Student: The target is a DUF4250 domain-containing protein from Eubacteriales: MIQRRFIMYQNIPNDPVMLLSFVNTQLRDYFTTLDLFCENFNVDRSELEEKLKSIDYEYNAATNQFV

The starting antibody Fv, numbered sequentially along each chain, is: VH: QVQLQESGPGLVKPSETLSLTCTVSGGSSSLRGLIWGWIRQPPGKGLEWIGSIQYPIGSNYNPSLKSRVTISVDTSKNQFSLKMNSMTAADTAVYYCARIQQHQEGFGSDNVSLFFAYWGQGTLVTVSS VL: QSALTQPPSVSGAPGQRVAISCTGSSAYIGAGYYVHWYQQLPRTAPKLLIYGNSKRASGVPDRFSGSQSGTSASLVITGLQPEDEADYFCQSFDQNTDLSVFGTGTKVTVL

Predicted structure:
Amino acid sequence: MIQRRFIMYQNIPNDPVMLLSFVNTQLRDYFTTLDLFCENFNVDRSELEEKLKSIDYEYNAATNQFV
Amino acid sequence: QVQLQESGPGLVKPSETLSLTCTVSGGSSSLRGLIWGWIRQPPGKGLEWIGSIQYPIGSNYNPSLKSRVTISVDTSKNQFSLKMNSMTAADTAVYYCARIQQHQEGFGSDNVSLFFAYWGQGTLVTVSS
Amino acid sequence: QSALTQPPSVSGAPGQRVAISCTGSSAYIGAGYYVHWYQQLPRTAPKLLIYGNSKRASGVPDRFSGSQSGTSASLVITGLQPEDEADYFCQSFDQNTDLSVFGTGTKVTVL
């Protein structure tokens, strides 16, 4: 199996590389904005962005992805 | 801020089907990926969860009601609906729709919970001949 | 009957502290589970008050606090105000069965 769909019951990874993959998959498949992702999972957007910036990824609203 | 409003008939005859619609405004123009639910409360009594849906992934229902309940989503109208067959007097209640959100303790937590973050005003449904 | 039990009523004078218990089995309250609390003012819909055992929803005053220990959770209201007179419900979710369960409800009366 190449790809696994997430549902709302899954844990949010702590490792920044795994977190990147999880968040970008959710934004691609389910959430049209980062704010909707953060609202559904009830996470602090600033905290999420800081974790991903630690591996040099930032949110691009035009593509709705961390790049 | 997301807002929810229930609509549908206030009176249903015994053995007939209840159909309620929840219209969502003030949030995403799409209900896709988000979690939505129905709860009811008989007059003067407690709250009972009916079911939840995360379109298009799936739905889950209270086992005591599962055989006669269907929840569906119409993303083009920003609506989700409850259909409950074979209504009886015991089903007389205020029916609420709700937006559901996930909770966990930070990143990497093993345990997840769901809670009802936003509620509609509720609509009374009376089952009477 | 509910798997989450609350006292039917509690009361206090303005300014006092009241506590509402929510008691269940380890399948609903305990390690790996979270309790959420709702306030229902007379003739209104419930409103989220506390989630994740202890986190306050937006706009909820800090005189409301929640905690969990063992198979019991507690909602505490300090500095009780007349507008706190309402019904209060706890709720839990079991991720293994995907079931949501509400407590039996507690009426808070302000004397």

Tutor: Every structure and binding effect here is inferred by computation rather than observed.

Student: What would you expect from L:D98->F in the binder's light chain?

Tutor: Expect roughly unchanged binding. In CDR-L3, aspartate and phenylalanine both rest against the target's Y9, so an aromatic ring seems to add little.

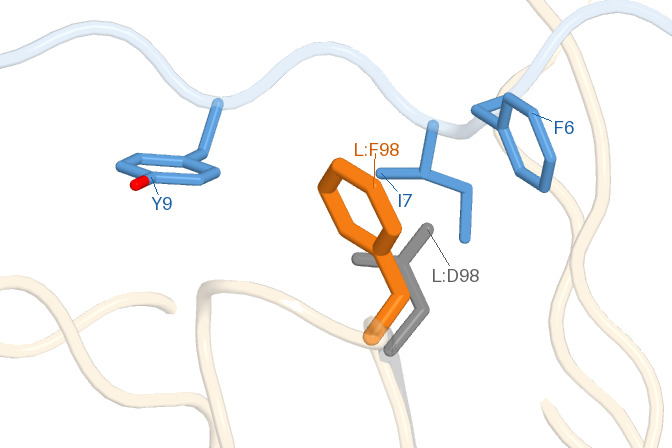
L:D98->F near F6, I7 and Y9, with the old side chain gray, the new one orange and target residues blue. Throughout, dashed lines are the polar contacts of just the one model drawn; the text goes by what most predictions agree on, which may be fewer bonds.

Student: Does H:R32->G + H:Q101->L, in the heavy chain, lose or gain affinity?

Tutor: Neither, by prediction. Glycine in CDR-H1 gives up arginine's hydrogen bond to the target's D29 backbone. Leucine in CDR-H3 still touches target E39 but cannot hydrogen-bond to its backbone. Both bonds look dispensable.

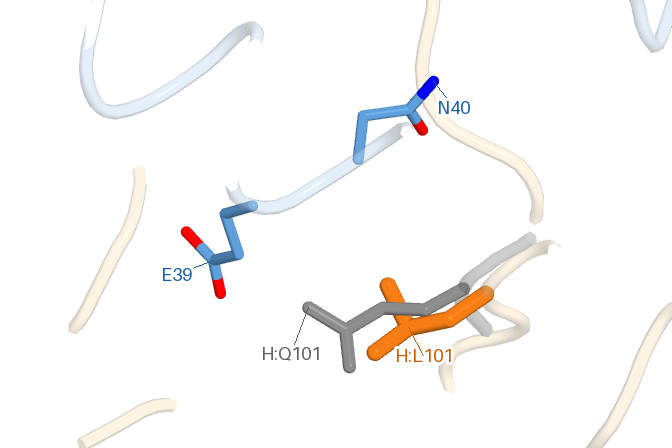
H:Q101->L beside target E39 and N40.

Student: With H:I100->L + H:F107->W + L:L99->E + L:S100->T, does the binder hold on differently?

Tutor: Not really, as modelled. H:F107 in CDR-H3 nestles among target I12, N14, L19, E47, L48 and K51. Tryptophan keeps these neighbours, reaches V43 and hydrogen-bonds to E47, so this partly hydrophobic site appears to accept either ring. The other new residues make no lasting contact.

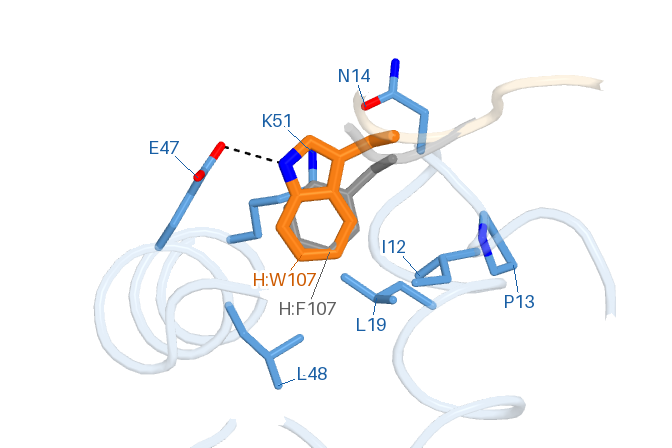
H:F107->W among target residues including I12, L19, E47 and L48.

Student: Is H:Q101->L alone a poorer binder than the incumbent?

Tutor: No, it is predicted to be equivalent. Leucine again stays against E39 without the backbone hydrogen bond, which supports that bond being optional.

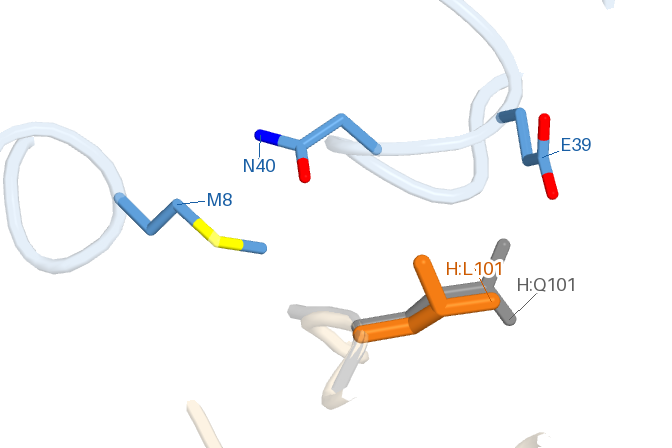
H:Q101->L with target M8, E39 and N40.

Student: Say we engineer in H:L31->M. Gain, loss or no real change?

Tutor: No real change is predicted. Neither hydrophobic side chain engages the target steadily from this CDR-H1 position, though contacts shift elsewhere.

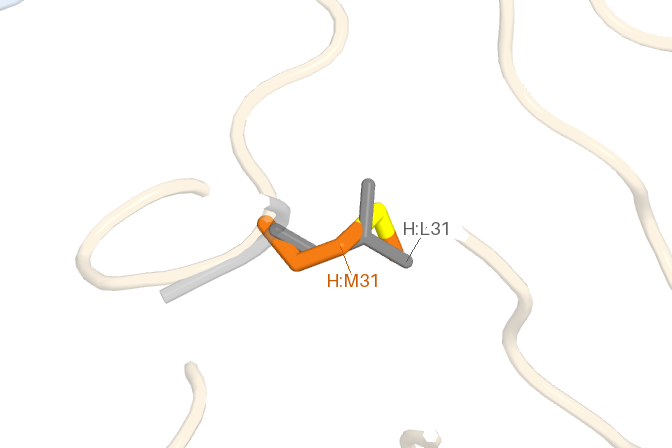
H:L31->M, with no target residue close enough to draw.

Student: What would you expect from H:H103->Y?

Tutor: Expect stronger binding, probably. Both rings only graze target N42 from CDR-H3, while H:I57 and H:L114 lose touch with target I7 and Y9, respectively. The contacts don't explain the gain. This variant becomes the incumbent.

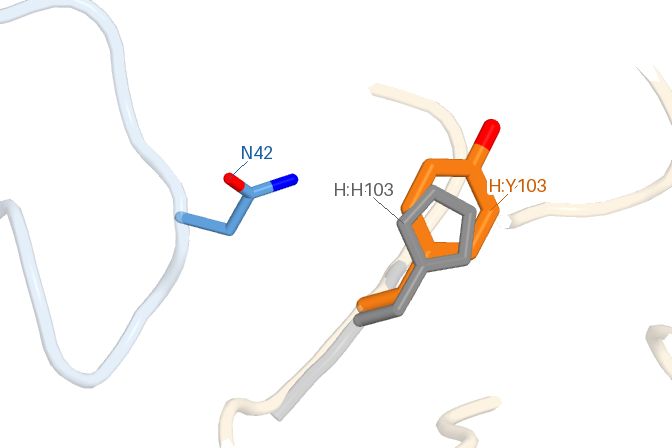
H:H103->Y beside target N42.

Student: Does H:Q101->N lose or gain affinity against that incumbent?

Tutor: Neither, computationally. The shorter amide keeps the hydrogen bond to E39's backbone but loses the packing. H:Y118 gains a bond to E39, while H:R32 loses its bond to D29.

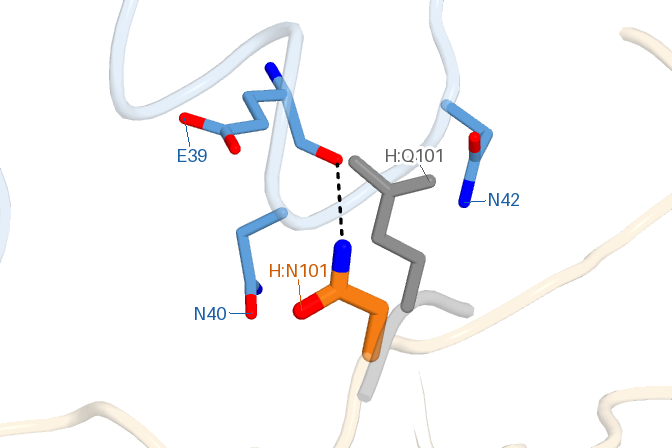
H:Q101->N near target E39, N40 and N42.

Student: If we swap in H:D110->N, does the hold change?

Tutor: Not in the prediction. This CDR-H3 residue bonds to target N11 through its own backbone, which may be why removing the side chain's charge matters little.

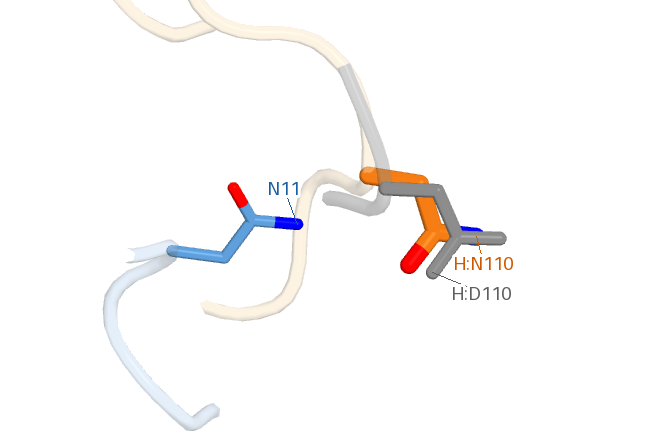
H:D110->N beside target N11.

Student: Is H:S52->T + H:S59->G + H:R99->Y + H:D110->N a poorer binder?

Tutor: No, an equivalent one, as computed. In CDR-H3, tyrosine forfeits arginine's salt bridge with E39, and H:N110 merely brushes N11. In CDR-H2, threonine meets target F6, while glycine makes only glancing contact. New contacts from H:I57 to M8 and H:Q102 to N40 may compensate.

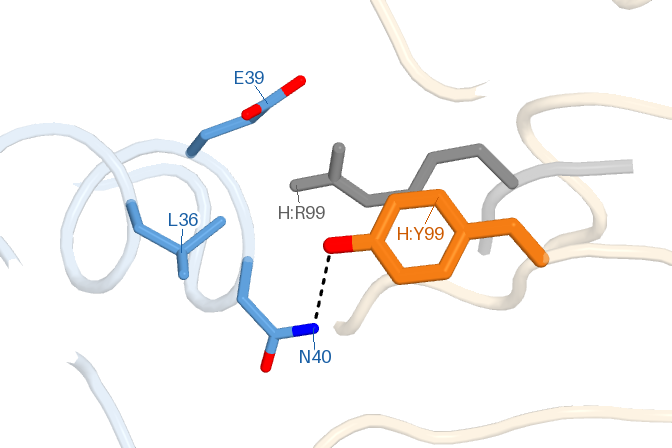
H:R99->Y near target L36, E39 and N40.

Student: Gain, loss or no real change with H:L34->D + H:G58->L?

Tutor: A predicted loss. H:L34 in CDR-H1 lies against target F31 and N40, which aspartate hardly reaches. A charge plausibly suits that aromatic surface poorly. But H:L58 also loses glycine's faint touch on M8 and could strain CDR-H2, so either mutation may be responsible.

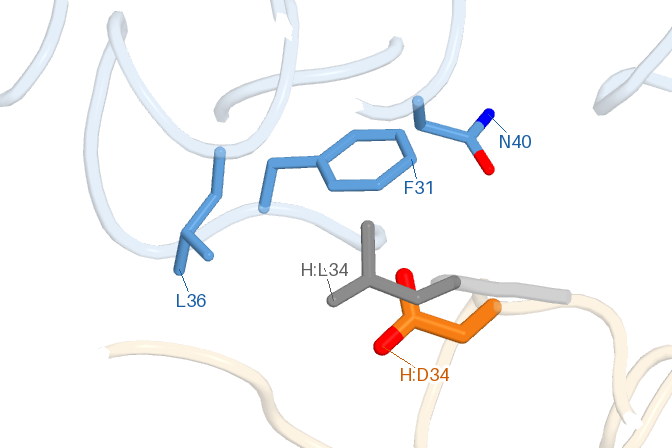
H:L34->D near target F31, L36 and N40.

Student: What would you expect from H:G33->L?

Tutor: Expect weaker binding, likely. This CDR-H1 glycine skims target Y30, F31 and N40. Leucine presses against Y30, and the H:R32 bond to D29 disappears. Earlier variants tolerate losing that bond, so I suspect crowding or an altered loop shape.

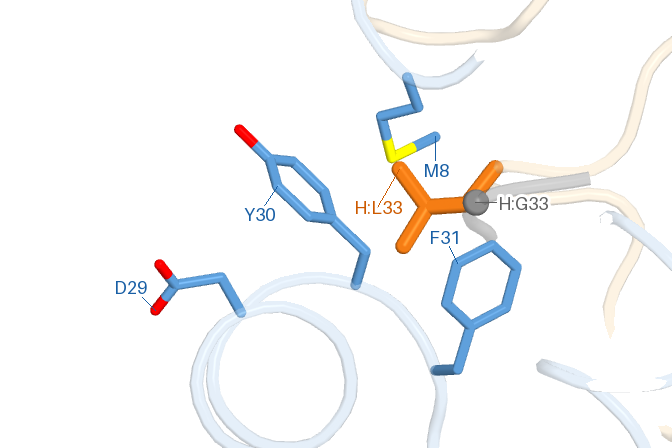
H:G33->L near target M8, D29, Y30 and F31.

Student: Does H:R99->I + L:Q95->K lose or gain affinity?

Tutor: It loses predicted affinity. Isoleucine abandons the E39 salt bridge. In CDR-L3, lysine gives up glutamine's packing and backbone hydrogen bond with Y9, bonding to target R5 instead. An earlier variant manages without the bridge, so the lost Y9 contact may matter, but neither mutation is isolated.

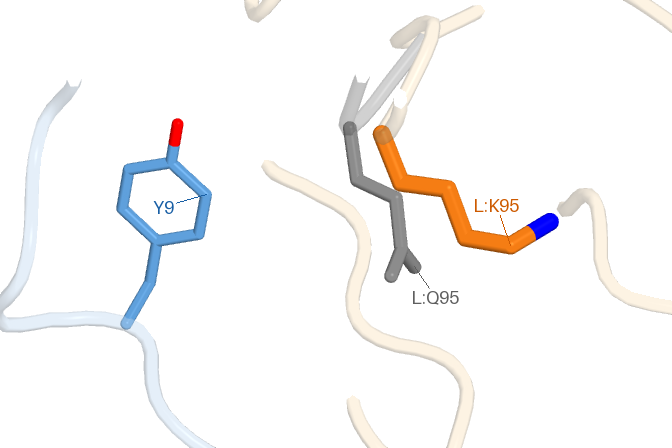
L:Q95->K beside target Y9.

Student: Does H:G33->E + H:L34->F + H:R99->N + L:F93->K change the hold?

Tutor: Yes, the modelled hold is far weaker, and the binder cannot be placed reliably, so its new contacts are unknown. The mutations replace the glycine by Y30, the leucine on F31, E39's charge partner and a ring against Y9. No one of them can be singled out.

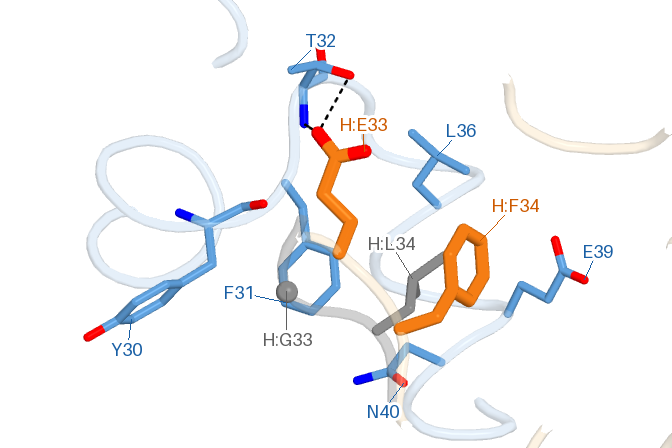
H:L34->F + H:G33->E near target Y30, F31, E39 and N40.

Student: Is L:N96->E a poorer binder?

Tutor: No, it is predicted to be equivalent. Asparagine only grazes Y9 from CDR-L3 and glutamate has no steady partner, suggesting a peripheral position.

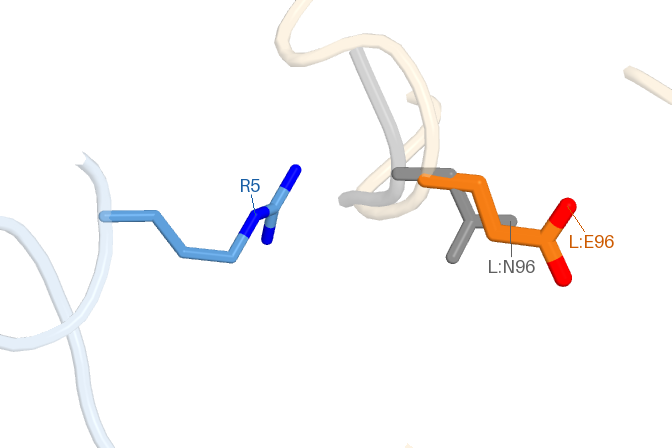
L:N96->E near target R5.

Student: Say we engineer in H:P56->W + H:S59->P + H:Q101->N + L:D98->Q. Gain, loss or no real change?

Tutor: A large predicted gain. In CDR-H2, tryptophan hydrogen-bonds to Y30, where proline only made packing contact, and H:I57 shifts from Y30 to F6 and I7. H:P59, like serine, just brushes M8. H:N101 keeps the E39 backbone bond and leans on N40.

L:Q98 trades aspartate's hydrogen bond with Y9 for bonds to the F6 and M8 backbones, and lies against I7. Its longer amide can both donate and accept, which may suit exposed backbone. H:Q101->N alone changes little, so the other mutations probably matter, though their shares are unknown. All four enter the incumbent.

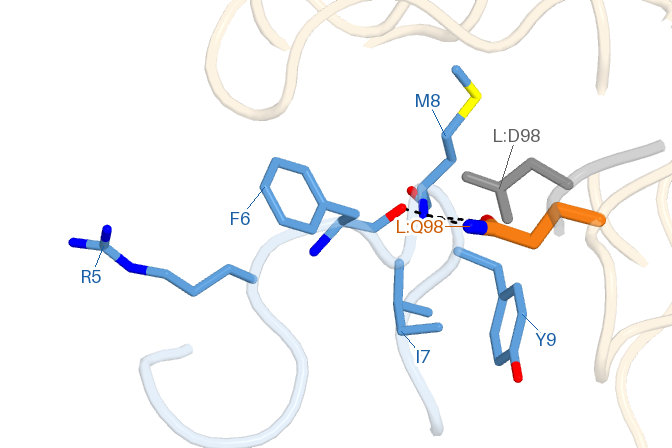
L:D98->Q alongside target R5, F6, I7, M8 and Y9.

Student: What would you expect from H:N60->F + H:I100->S?

Tutor: Expect stronger binding, probably. In CDR-H2, phenylalanine settles against M8, which asparagine scarcely reached, and aromatic rings pair well with methionine. Serine, like isoleucine, only skims N40. The ring is the likelier contributor, though it isn't isolated. Both mutations carry forward.

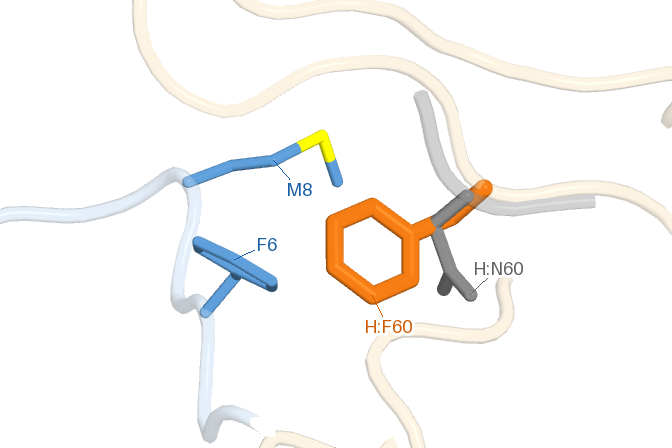
H:N60->F near target F6 and M8.

Student: Does H:L34->I lose or gain affinity?

Tutor: Neither, by prediction. Isoleucine keeps the F31 contact but not N40, and the H:R99 salt bridge also goes. Hydrophobic cover for F31 may be what counts here. The incumbent stays.

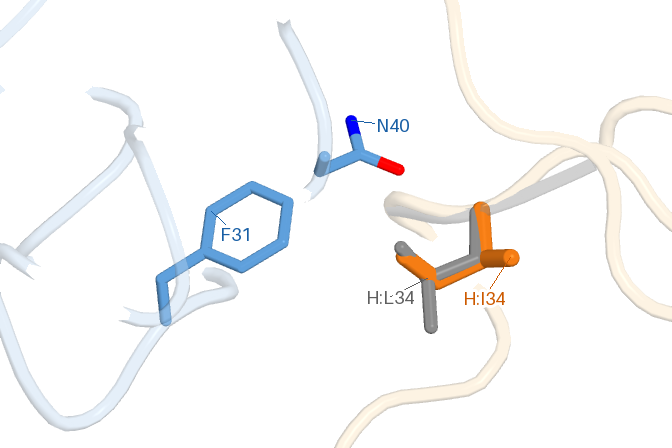
H:L34->I beside target F31 and N40.

Student: Which design is best overall?

Tutor: The incumbent, predicted to bind far better than the start. It carries H:P56->W + H:S59->P + H:N60->F + H:I100->S + H:Q101->N + H:H103->Y + L:D98->Q.

Its sequence is: VH: QVQLQESGPGLVKPSETLSLTCTVSGGSSSLRGLIWGWIRQPPGKGLEWIGSIQYWIGPFYNPSLKSRVTISVDTSKNQFSLKMNSMTAADTAVYYCARSNQYQEGFGSDNVSLFFAYWGQGTLVTVSS VL: QSALTQPPSVSGAPGQRVAISCTGSSAYIGAGYYVHWYQQLPRTAPKLLIYGNSKRASGVPDRFSGSQSGTSASLVITGLQPEDEADYFCQSFDQNTQLSVFGTGTKVTVL

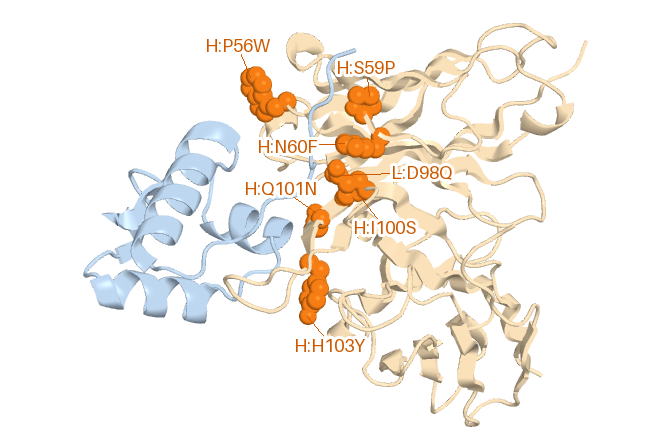
The final complex, with the target pale blue, the binder pale orange and side chains that differ from the start as orange spheres.

Student: What does this target want from a binder?

Tutor: The predictions favor wrapping its F6 to Y9 stretch, with hydrophobic H:I57 on F6 and I7, aromatic H:F60 on M8, an amide at L:98 for the backbone, and L:F93 and L:Q95 on Y9. Around target Y30 and F31, they favor hydrogen-bonding H:W56, glycine at H:33 and leucine or isoleucine at H:34. Support for several of these comes only from combined mutations.

In CDR-H3, they favor tyrosine at H:103 by target N42 and a large aromatic at H:107 among I12, L19 and L48. H:Q102 and H:Q104 bond to the target's backbone throughout the comparison of start and final designs, though neither is varied. H:101 and H:110 tolerate the substitutions tried, and the E39 salt bridge appears optional.

Avoid bulk at H:33 and, more tentatively, charge at H:34 or lysine in place of the light-chain residues that cover Y9.